The surface covered by the binder lay across several strands of a UPAR/Ly6 domain-containing protein from Anabas testudineus, together with the neighbouring loops and a helix. Isoleucines, a methionine and a tyrosine gave it a nonpolar character, while lysine, arginine and aspartate supplied charge.

The target sequence, possibly one domain of the protein, was: MKTVILALLVLLVVNQSEGLRCRCGGKKICSSPIETCTRLADACGSIIITAGSMPSFSRGCVSSRDCMRMNYPGISSCHSCGFDLCN

The starting design, a helical minibinder of 90 residues, was: GPEAEKKLENAFVKHLKNEEQMLPFLKIAAFLKGDPKEKVMFVRQLRKAYKKRFGKKLTKKILRKYYKKLRDENGIVFSEKFIEEVFKND

Computed backbone of the complex, before any changes:
Amino acid sequence: MKTVILALLVLLVVNQSEGLRCRCGGKKICSSPIETCTRLADACGSIIITAGSMPSFSRGCVSSRDCMRMNYPGISSCHSCGFDLCN
Amino acid sequence: GPEAEKKLENAFVKHLKNEEQMLPFLKIAAFLKGDPKEKVMFVRQLRKAYKKRFGKKLTKKILRKYYKKLRDENGIVFSEKFIEEVFKND
Repeated sequence: MKTVILALLVLLVVNQSEGLRCRCGGKKICSSPIETCTRLADACGSIIITAGSMPSFSRGCVSSRDCMRMNYPGISSCHSCGFDLCN
Repeated sequence: GPEAEKKLENAFVKHLKNEEQMLPFLKIAAFLKGDPKEKVMFVRQLRKAYKKRFGKKLTKKILRKYYKKLRDENGIVFSEKFIEEVFKND
């Protein structure tokens, strides 16, 4: 009884983690305007990089940890959010 | 333009506290895959800042060592053609 209930709870959690969906675009190479994130990418990101006369914009699946480490004034900024298509 | 490039170089110099800080900046360059010219320019300014900050050239050999770490730790790959473009006109 308890083992079956635990297994069902694990299956429910696994099924709900089908992968975050994020908008993909800008200067990023995208196979489609919406990408499904791998397990390593827990957030949708919006990234601005100083790369020429105009800022480079891109968006897509990111690690929230990596995004927090991409904020360098004059070089780059990253904002992330944790629900489907929030970028 | 040349003013925007100098501003980027100066920003890199401000943030390059040590050689390990090269890895996050090269990781950021990987997000510019959709525009190879912007990626080359970004890394060229990083090269200039490296020399200014550490007093030595960022050679192809040194750059490949950083890229090996990025490949091994993050799955990020930079082509040899990209490396050649970064060092073009040296």

All structures and binding outcomes here were computed, and none was measured. In each round, a script made substitutions in the parent sequence, meaning the best design up to that point.

The first round made I28M in binder helix 2, where Ile28 rested against target Ile49, Met70, Tyr72 and Ser76. For this variant, predicted affinity relative to the parent sequence fell. Methionine kept the other contacts but lost Ile49, suggesting that the branched isoleucine fitted this hollow better than a flexible chain.

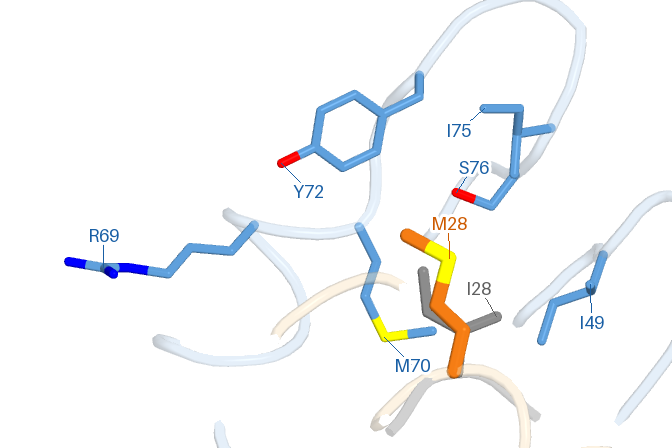
I28M is shown with the old side chain gray, the new one orange, and target residues including Ile49, Met70 and Tyr72 blue. In every panel, a dashed line is a polar contact in that particular model; only those that persist from model to model count as bonds in the text.

Round 2 replaced the same isoleucine through I28R. Relative to the parent sequence, this was predicted to strongly disfavor complex formation. No reliable bound arrangement emerged, probably because a long, charged side chain was hard to accommodate among largely nonpolar neighbours.

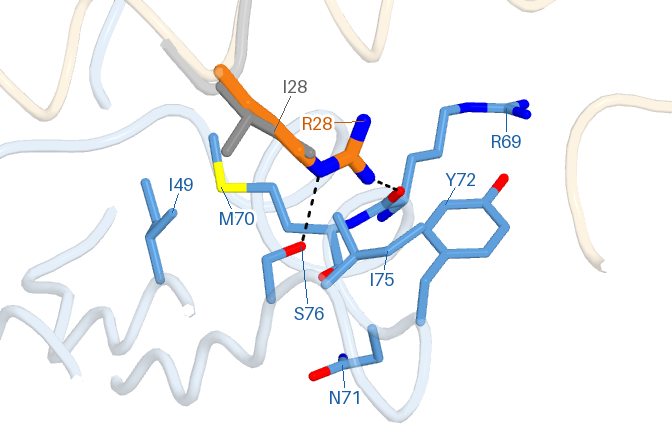
I28R is shown among target Ile49, Arg69, Met70 and Tyr72.

Round 3 made M41T in binder helix 3, where Met41 touched target Ala51. Predicted affinity increased, and the variant became the parent sequence. Threonine only grazed target Gly52, and binder Lys33 loosened from target Ile29, so the contacts did not explain the gain.

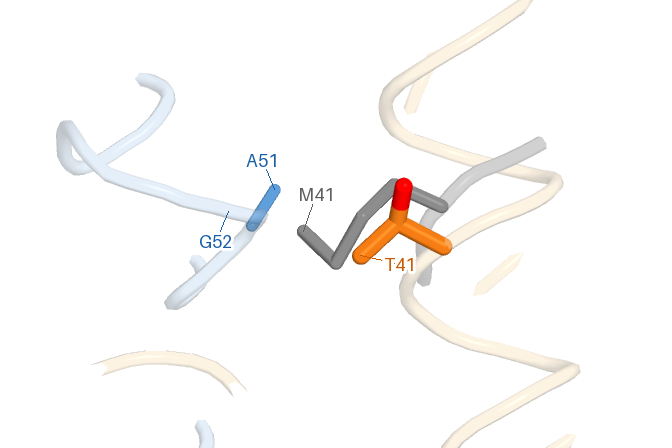
M41T is shown beside target Ala51 and Gly52.

Round 4 combined H15N+K33M+G34A. Binder His15 lay against target Tyr72 and Ile75 and hydrogen-bonded to the Pro73 backbone. Binder Lys33 brushed target Lys27 and Ile29, and binder Gly34 shared a backbone hydrogen bond with that lysine. The computed verdict was strongly destabilizing for binding. No dependable complex was modelled. Loss of the histidine ring or of glycine's backbone freedom could have been responsible.

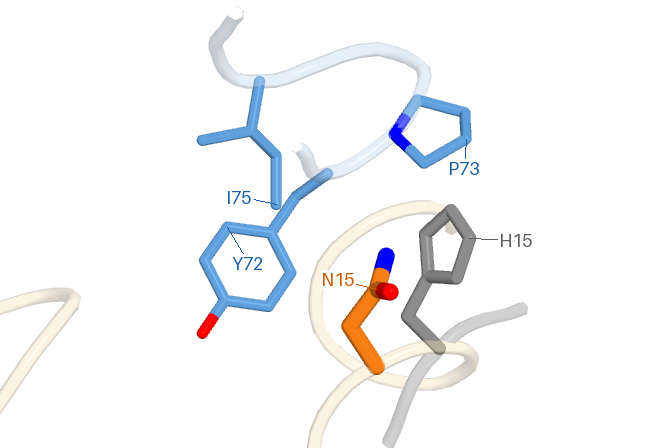
H15N is shown near target Tyr72, Pro73 and Ile75.

In round 5, L8Y+I28W+L32F altered binder Ile28 in its hollow, along with the leucines touching target Thr50 and Ile75 (Leu8) and target Ile49 and Ala51 (Leu32). Predicted affinity fell steeply. The binder could not be placed with confidence, perhaps because the added rings together overfilled the interface.

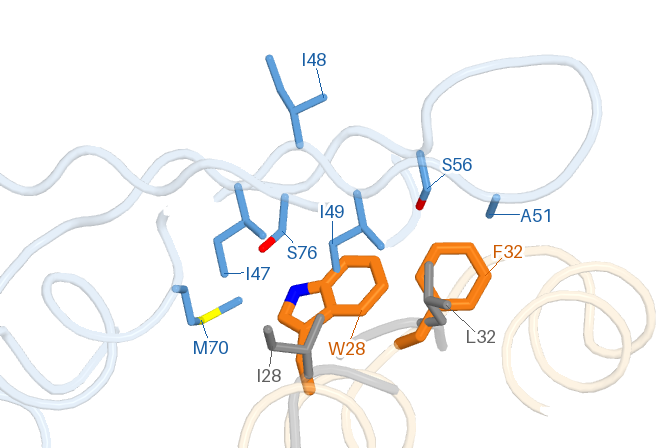
I28W+L32F is shown near target Ile47, Ile49 and Met70, with the variant laid onto the earlier design's pose.

Round 6 introduced P24D+K33Q+E84K. Binder Pro24, in helix 2, scarcely reached target Tyr72, binder Lys33 brushed target Lys27 and Ile29, and binder Glu84 had no steady partner. The set was predicted to strongly favor complex formation and was carried forward. The new Asp24 formed a salt bridge with target Arg69 and a hydrogen bond with Tyr72, while binder Glu20 also paired with that arginine. The new Gln33 lay against target Ile29 and bonded backbone to backbone with target Lys27. Acidic partners for the arginine plausibly helped, although no substitution was tested alone.

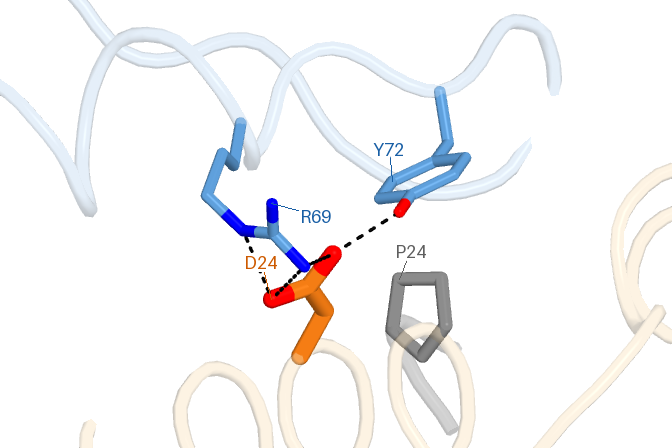
P24D is shown with target Arg69 and Tyr72.

Round 7 made R47K at a binder helix 3 position with no lasting target contact. Predicted affinity was maintained, and the parent sequence was kept. Lysine preserved the charge and likewise engaged nothing on the target.

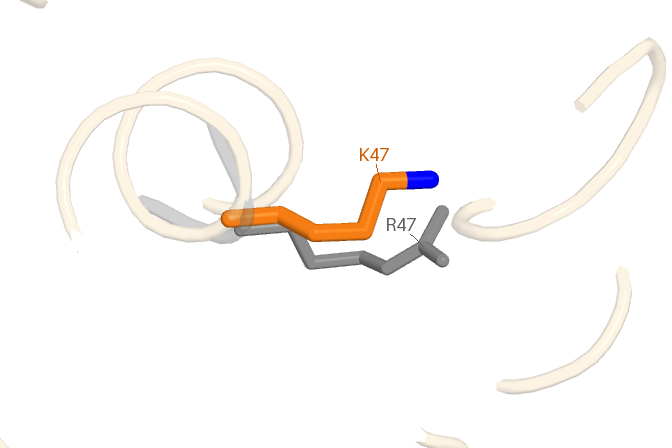
R47K is shown with no target residue close enough to draw.

Round 8 reversed a charge with K81E in binder helix 5, where Lys81 had no regular target partner. The computed verdict was neutral for binding, and the substitution was not retained. Glutamate found no partner either, presumably leaving its charge too remote to matter.

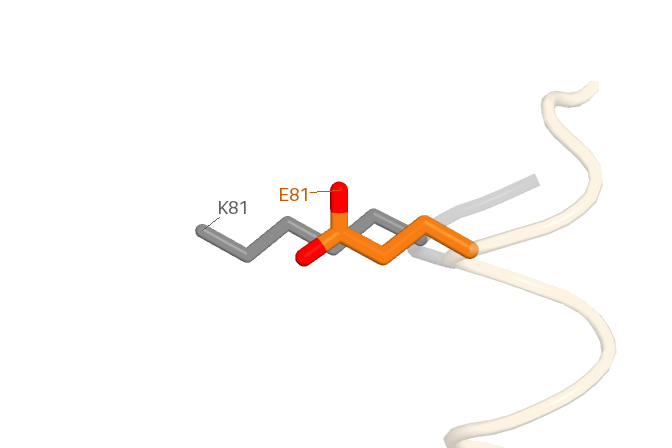
K81E is shown with no target residue in drawing range.

Round 9 tested D24G+F25M+L32F in helix 2. Binder Asp24 engaged target Arg69 and Tyr72, binder Phe25 covered target Tyr72 and Ile75, and binder Leu32 touched target Ile49. Predicted affinity fell sharply. Glycine held no steady contact, methionine kept only Tyr72, and the new phenylalanine still met Ile49. The missing salt bridge and thinner nonpolar cover may both have contributed.

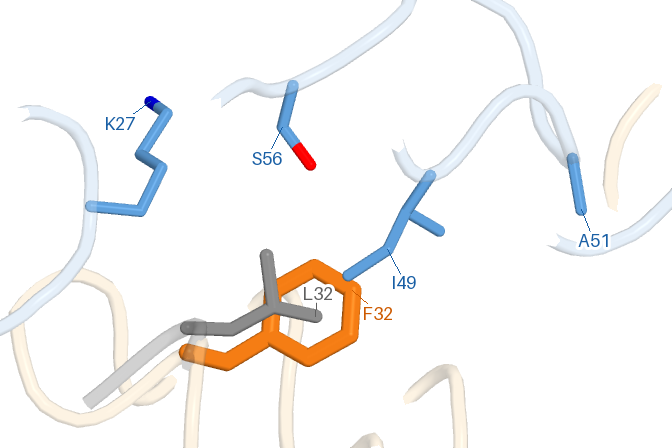
L32F is shown near target Lys27, Ile49, Ala51 and Ser56.

In round 10, F12Q+E20Q+G34D changed the binder's phenylalanine on target Ile75, its glutamate paired with target Arg69, and its loop glycine bonded to target Lys27. The combination was modelled to strongly disfavor complex formation. Binder Gln12 hardly reached the isoleucine, and Gln20 touched the arginine without a salt bridge. Binder Asp34 kept the backbone bond and added contact with target Lys27 and Ile29, apparently without making up for the losses.

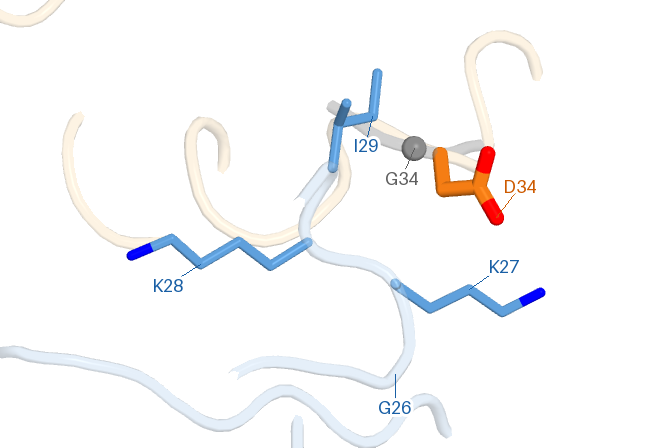
G34D is shown beside target Gly26, Lys27, Lys28 and Ile29.

Round 11 made F25W+F31Y+D35E. Binder Phe25 covered target Tyr72 and Ile75, and binder Asp35 paired with target Lys27. Binder Phe31 nestled among target Lys28, Ile47, Ser58, Val62 and Met70, its backbone hydrogen-bonded to Lys28 and Ser58. Predicted affinity decreased greatly. Tryptophan and glutamate kept their predecessors' partners, but tyrosine lost Lys28 and Ser58, suggesting that the larger side chains collectively disturbed the seating of helix 2.

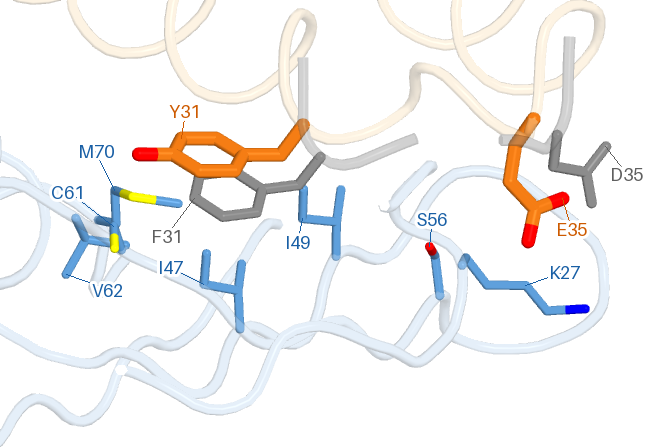
F31Y+D35E is shown with target Lys27, Ile47, Val62 and Met70.

In round 12, F12I+F31A+E38K replaced that same Phe31, binder Phe12 on target Ile75, and binder Glu38, which touched target Ala51 and hydrogen-bonded to Ser56. The change was computed to be destabilizing for binding. Isoleucine still met Ile75, and lysine bonded to target Ser56 and the Met54 backbone. Alanine kept only target Ile47 and the bond to Ser58, so the space vacated by the ring was a likely cost.

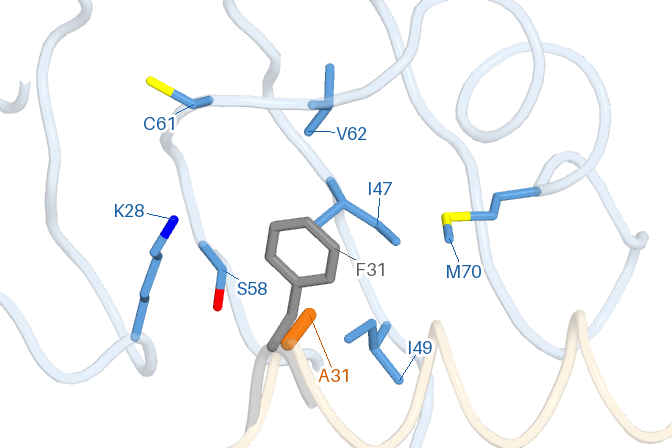
F31A is shown among target Lys28, Ile47, Ser58, Val62 and Met70.

Round 13 tried F12W+F31Y+D35E, at the binder positions facing target Ile75, the pocket around Ile47, and Lys27, respectively. Predicted affinity fell. Tryptophan added target Ala51 and glutamate kept the salt bridge, while tyrosine retained target Ser58 but again lost Lys28. The recurrence cast suspicion on F31Y+D35E without isolating either substitution.

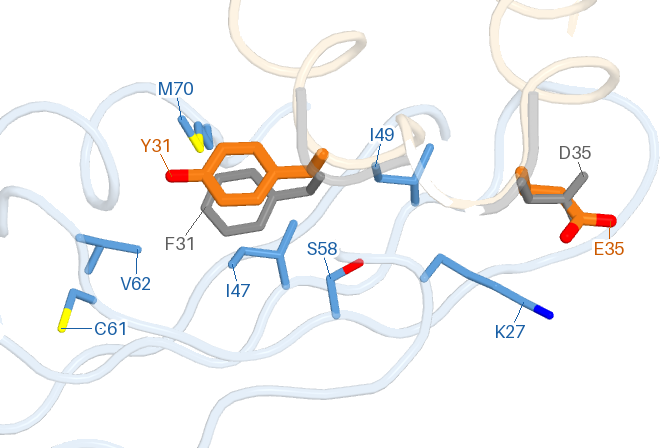
F31Y+D35E is shown near target Lys27, Ile47, Ser58 and Met70.

Round 14 combined A4G+D24Q+Q33T. Binder Ala4 touched target Gly52, binder Asp24 held target Arg69 and Tyr72, and binder Gln33 met target Lys27 and Ile29. The set was predicted to disfavor complex formation. Threonine kept those partners and added a hydrogen bond to the Ile29 backbone, but the new Gly4 and Gln24 made only glancing contact. As in round 9, the result was consistent with a role for the acid at binder position 24.

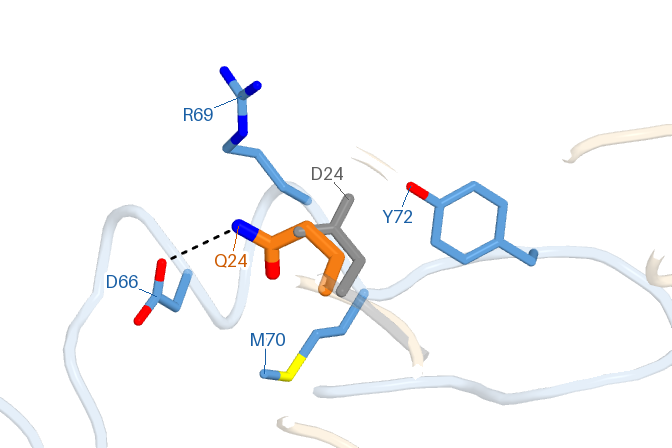
D24Q is shown with target Asp66, Arg69, Met70 and Tyr72.

Round 15 made K39A+Y67F+I83V in binder helices 3, 4 and 5, at residues lacking steady target contacts. Predicted affinity increased, and this variant became the parent sequence. The new residues also stayed out of steady contact, and binder Gln33 lost its backbone bond to target Lys27. The contacts offered no explanation, though an effect on the binder's own fold was possible.

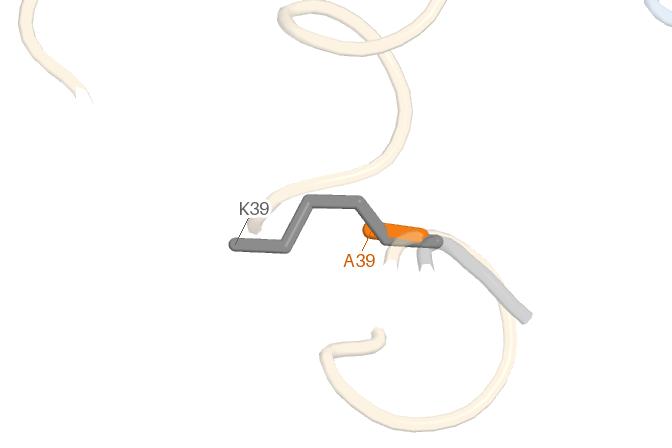
K39A is shown with no target residue near enough to appear.

Round 16 introduced E20P+L32D+E73M. Binder Glu20 paired with target Arg69, binder Leu32 lay against target Lys27 and Ile49, and binder Glu73 grazed target Leu40. The computed verdict was strongly destabilizing for binding. Proline gave up the salt bridge, and methionine found no stable partner. The new Asp32 bonded to target Ser56, while binder Glu38 lost both that serine and its salt bridge to target Lys27. A charge against nonpolar Ile49 probably compounded the loss of ion pairs.

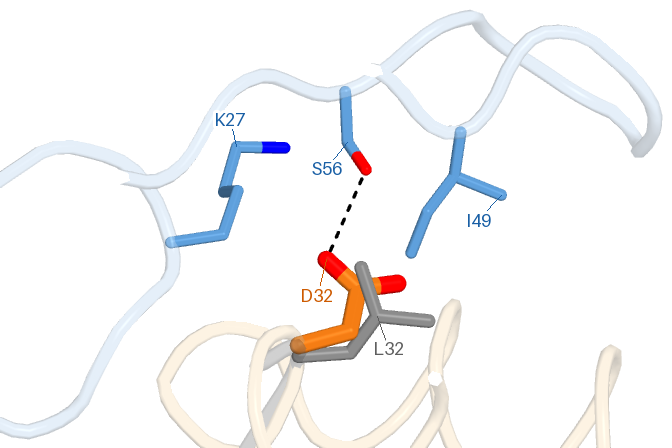
L32D is shown beside target Lys27, Ile49 and Ser56.

In round 17, Q21N+L32A+D35Q changed the same leucine, binder Gln21 on target Tyr72, and binder Asp35 paired with target Lys27. Predicted affinity fell. Asparagine hydrogen-bonded to the tyrosine, but alanine scarcely reached the leucine's former partners, and glutamine touched the lysine without a salt bridge. The new bond seemingly could not offset the lost packing and charge.

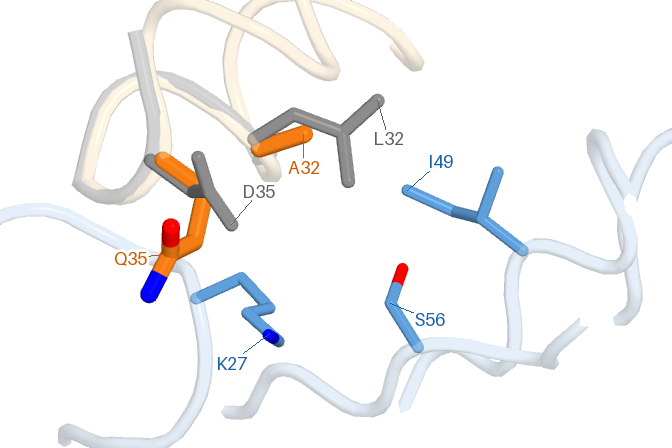
L32A+D35Q is shown with target Lys27, Ile49 and Ser56.

Round 18 tested Q21M+K27V+E38R. Binder Gln21 touched target Tyr72, the binder's own Lys27 paired with target Asp66 and leaned on Met70, and binder Glu38 engaged target Lys27 and Ser56. The set was predicted to strongly disfavor complex formation. Methionine and valine preserved the packing, and arginine bonded to target Ser56 and the Ala51 and Met54 backbones. However, the salt bridges from binder positions 20, 27 and 38 vanished, suggesting that charge matching outweighed extra hydrogen bonds.

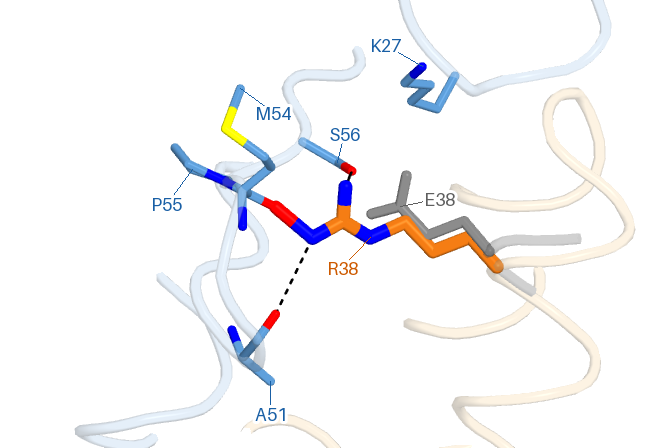
E38R is shown near target Lys27, Ala51, Met54 and Ser56.

Round 19 made L32F+Q33R+E38D. Binder Leu32 touched target Lys27 and Ile49, binder Gln33 met target Ile29, and binder Glu38 held target Lys27 and Ser56. Predicted affinity decreased. All the replacements kept those partners, and phenylalanine also reached target Ile47, Ser56, Phe57 and Ser58. Elsewhere, binder Lys27 stopped packing against target Asp66 and Met70, and binder Ala4 left target Gly52, so a fuller local fit may have shifted the rest of the binder.

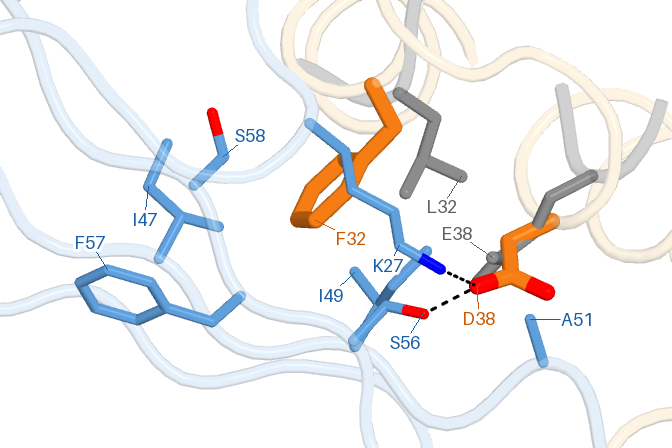
L32F+E38D is shown among target Lys27, Ile47, Ile49 and Ser56.

The best design overall came from round 15 and carried P24D+K33Q+K39A+M41T+Y67F+I83V+E84K. It was predicted to bind far better than the starting design, with a confidently modelled interface.

Its sequence was: GPEAEKKLENAFVKHLKNEEQMLDFLKIAAFLQGDPKEAVTFVRQLRKAYKKRFGKKLTKKILRKYFKKLRDENGIVFSEKFVKEVFKND

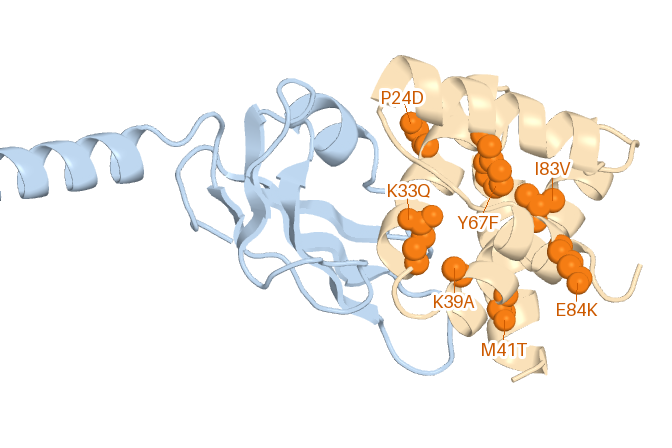
The final complex is shown with the target pale blue, the binder pale orange, and side chains that differ from the start as orange spheres.

The predictions favored a closely fitted nonpolar centre on binder helix 2. This meant a branched Ile28 against target Ile47, Ile49 and Met70, Phe31 in the pocket lined by target Ile47, Val62 and Met70, and Leu32 on target Ile49. Alongside, the rings of binder Phe12, His15, Phe25 and Phe42 covered the region around target Tyr72 and Ile75. Among these positions, only 28 was tested alone, so the other preferences rested on combined substitutions or modelled contacts.

Around that centre, the predictions favored complementary charge: acids at binder positions 20 and 24 for target Arg69, acids at 35 and 38 for target Lys27, and a lysine at 27 for target Asp66. The backbones of binder Phe31 and Gly34 added hydrogen bonds to the target loop carrying Lys27 and Lys28. The changes to avoid, by the same predictions, were those that put charge into the nonpolar centre, enlarged or hollowed out its side chains, or neutralized or reversed the surrounding charges, even when new contacts appeared in exchange.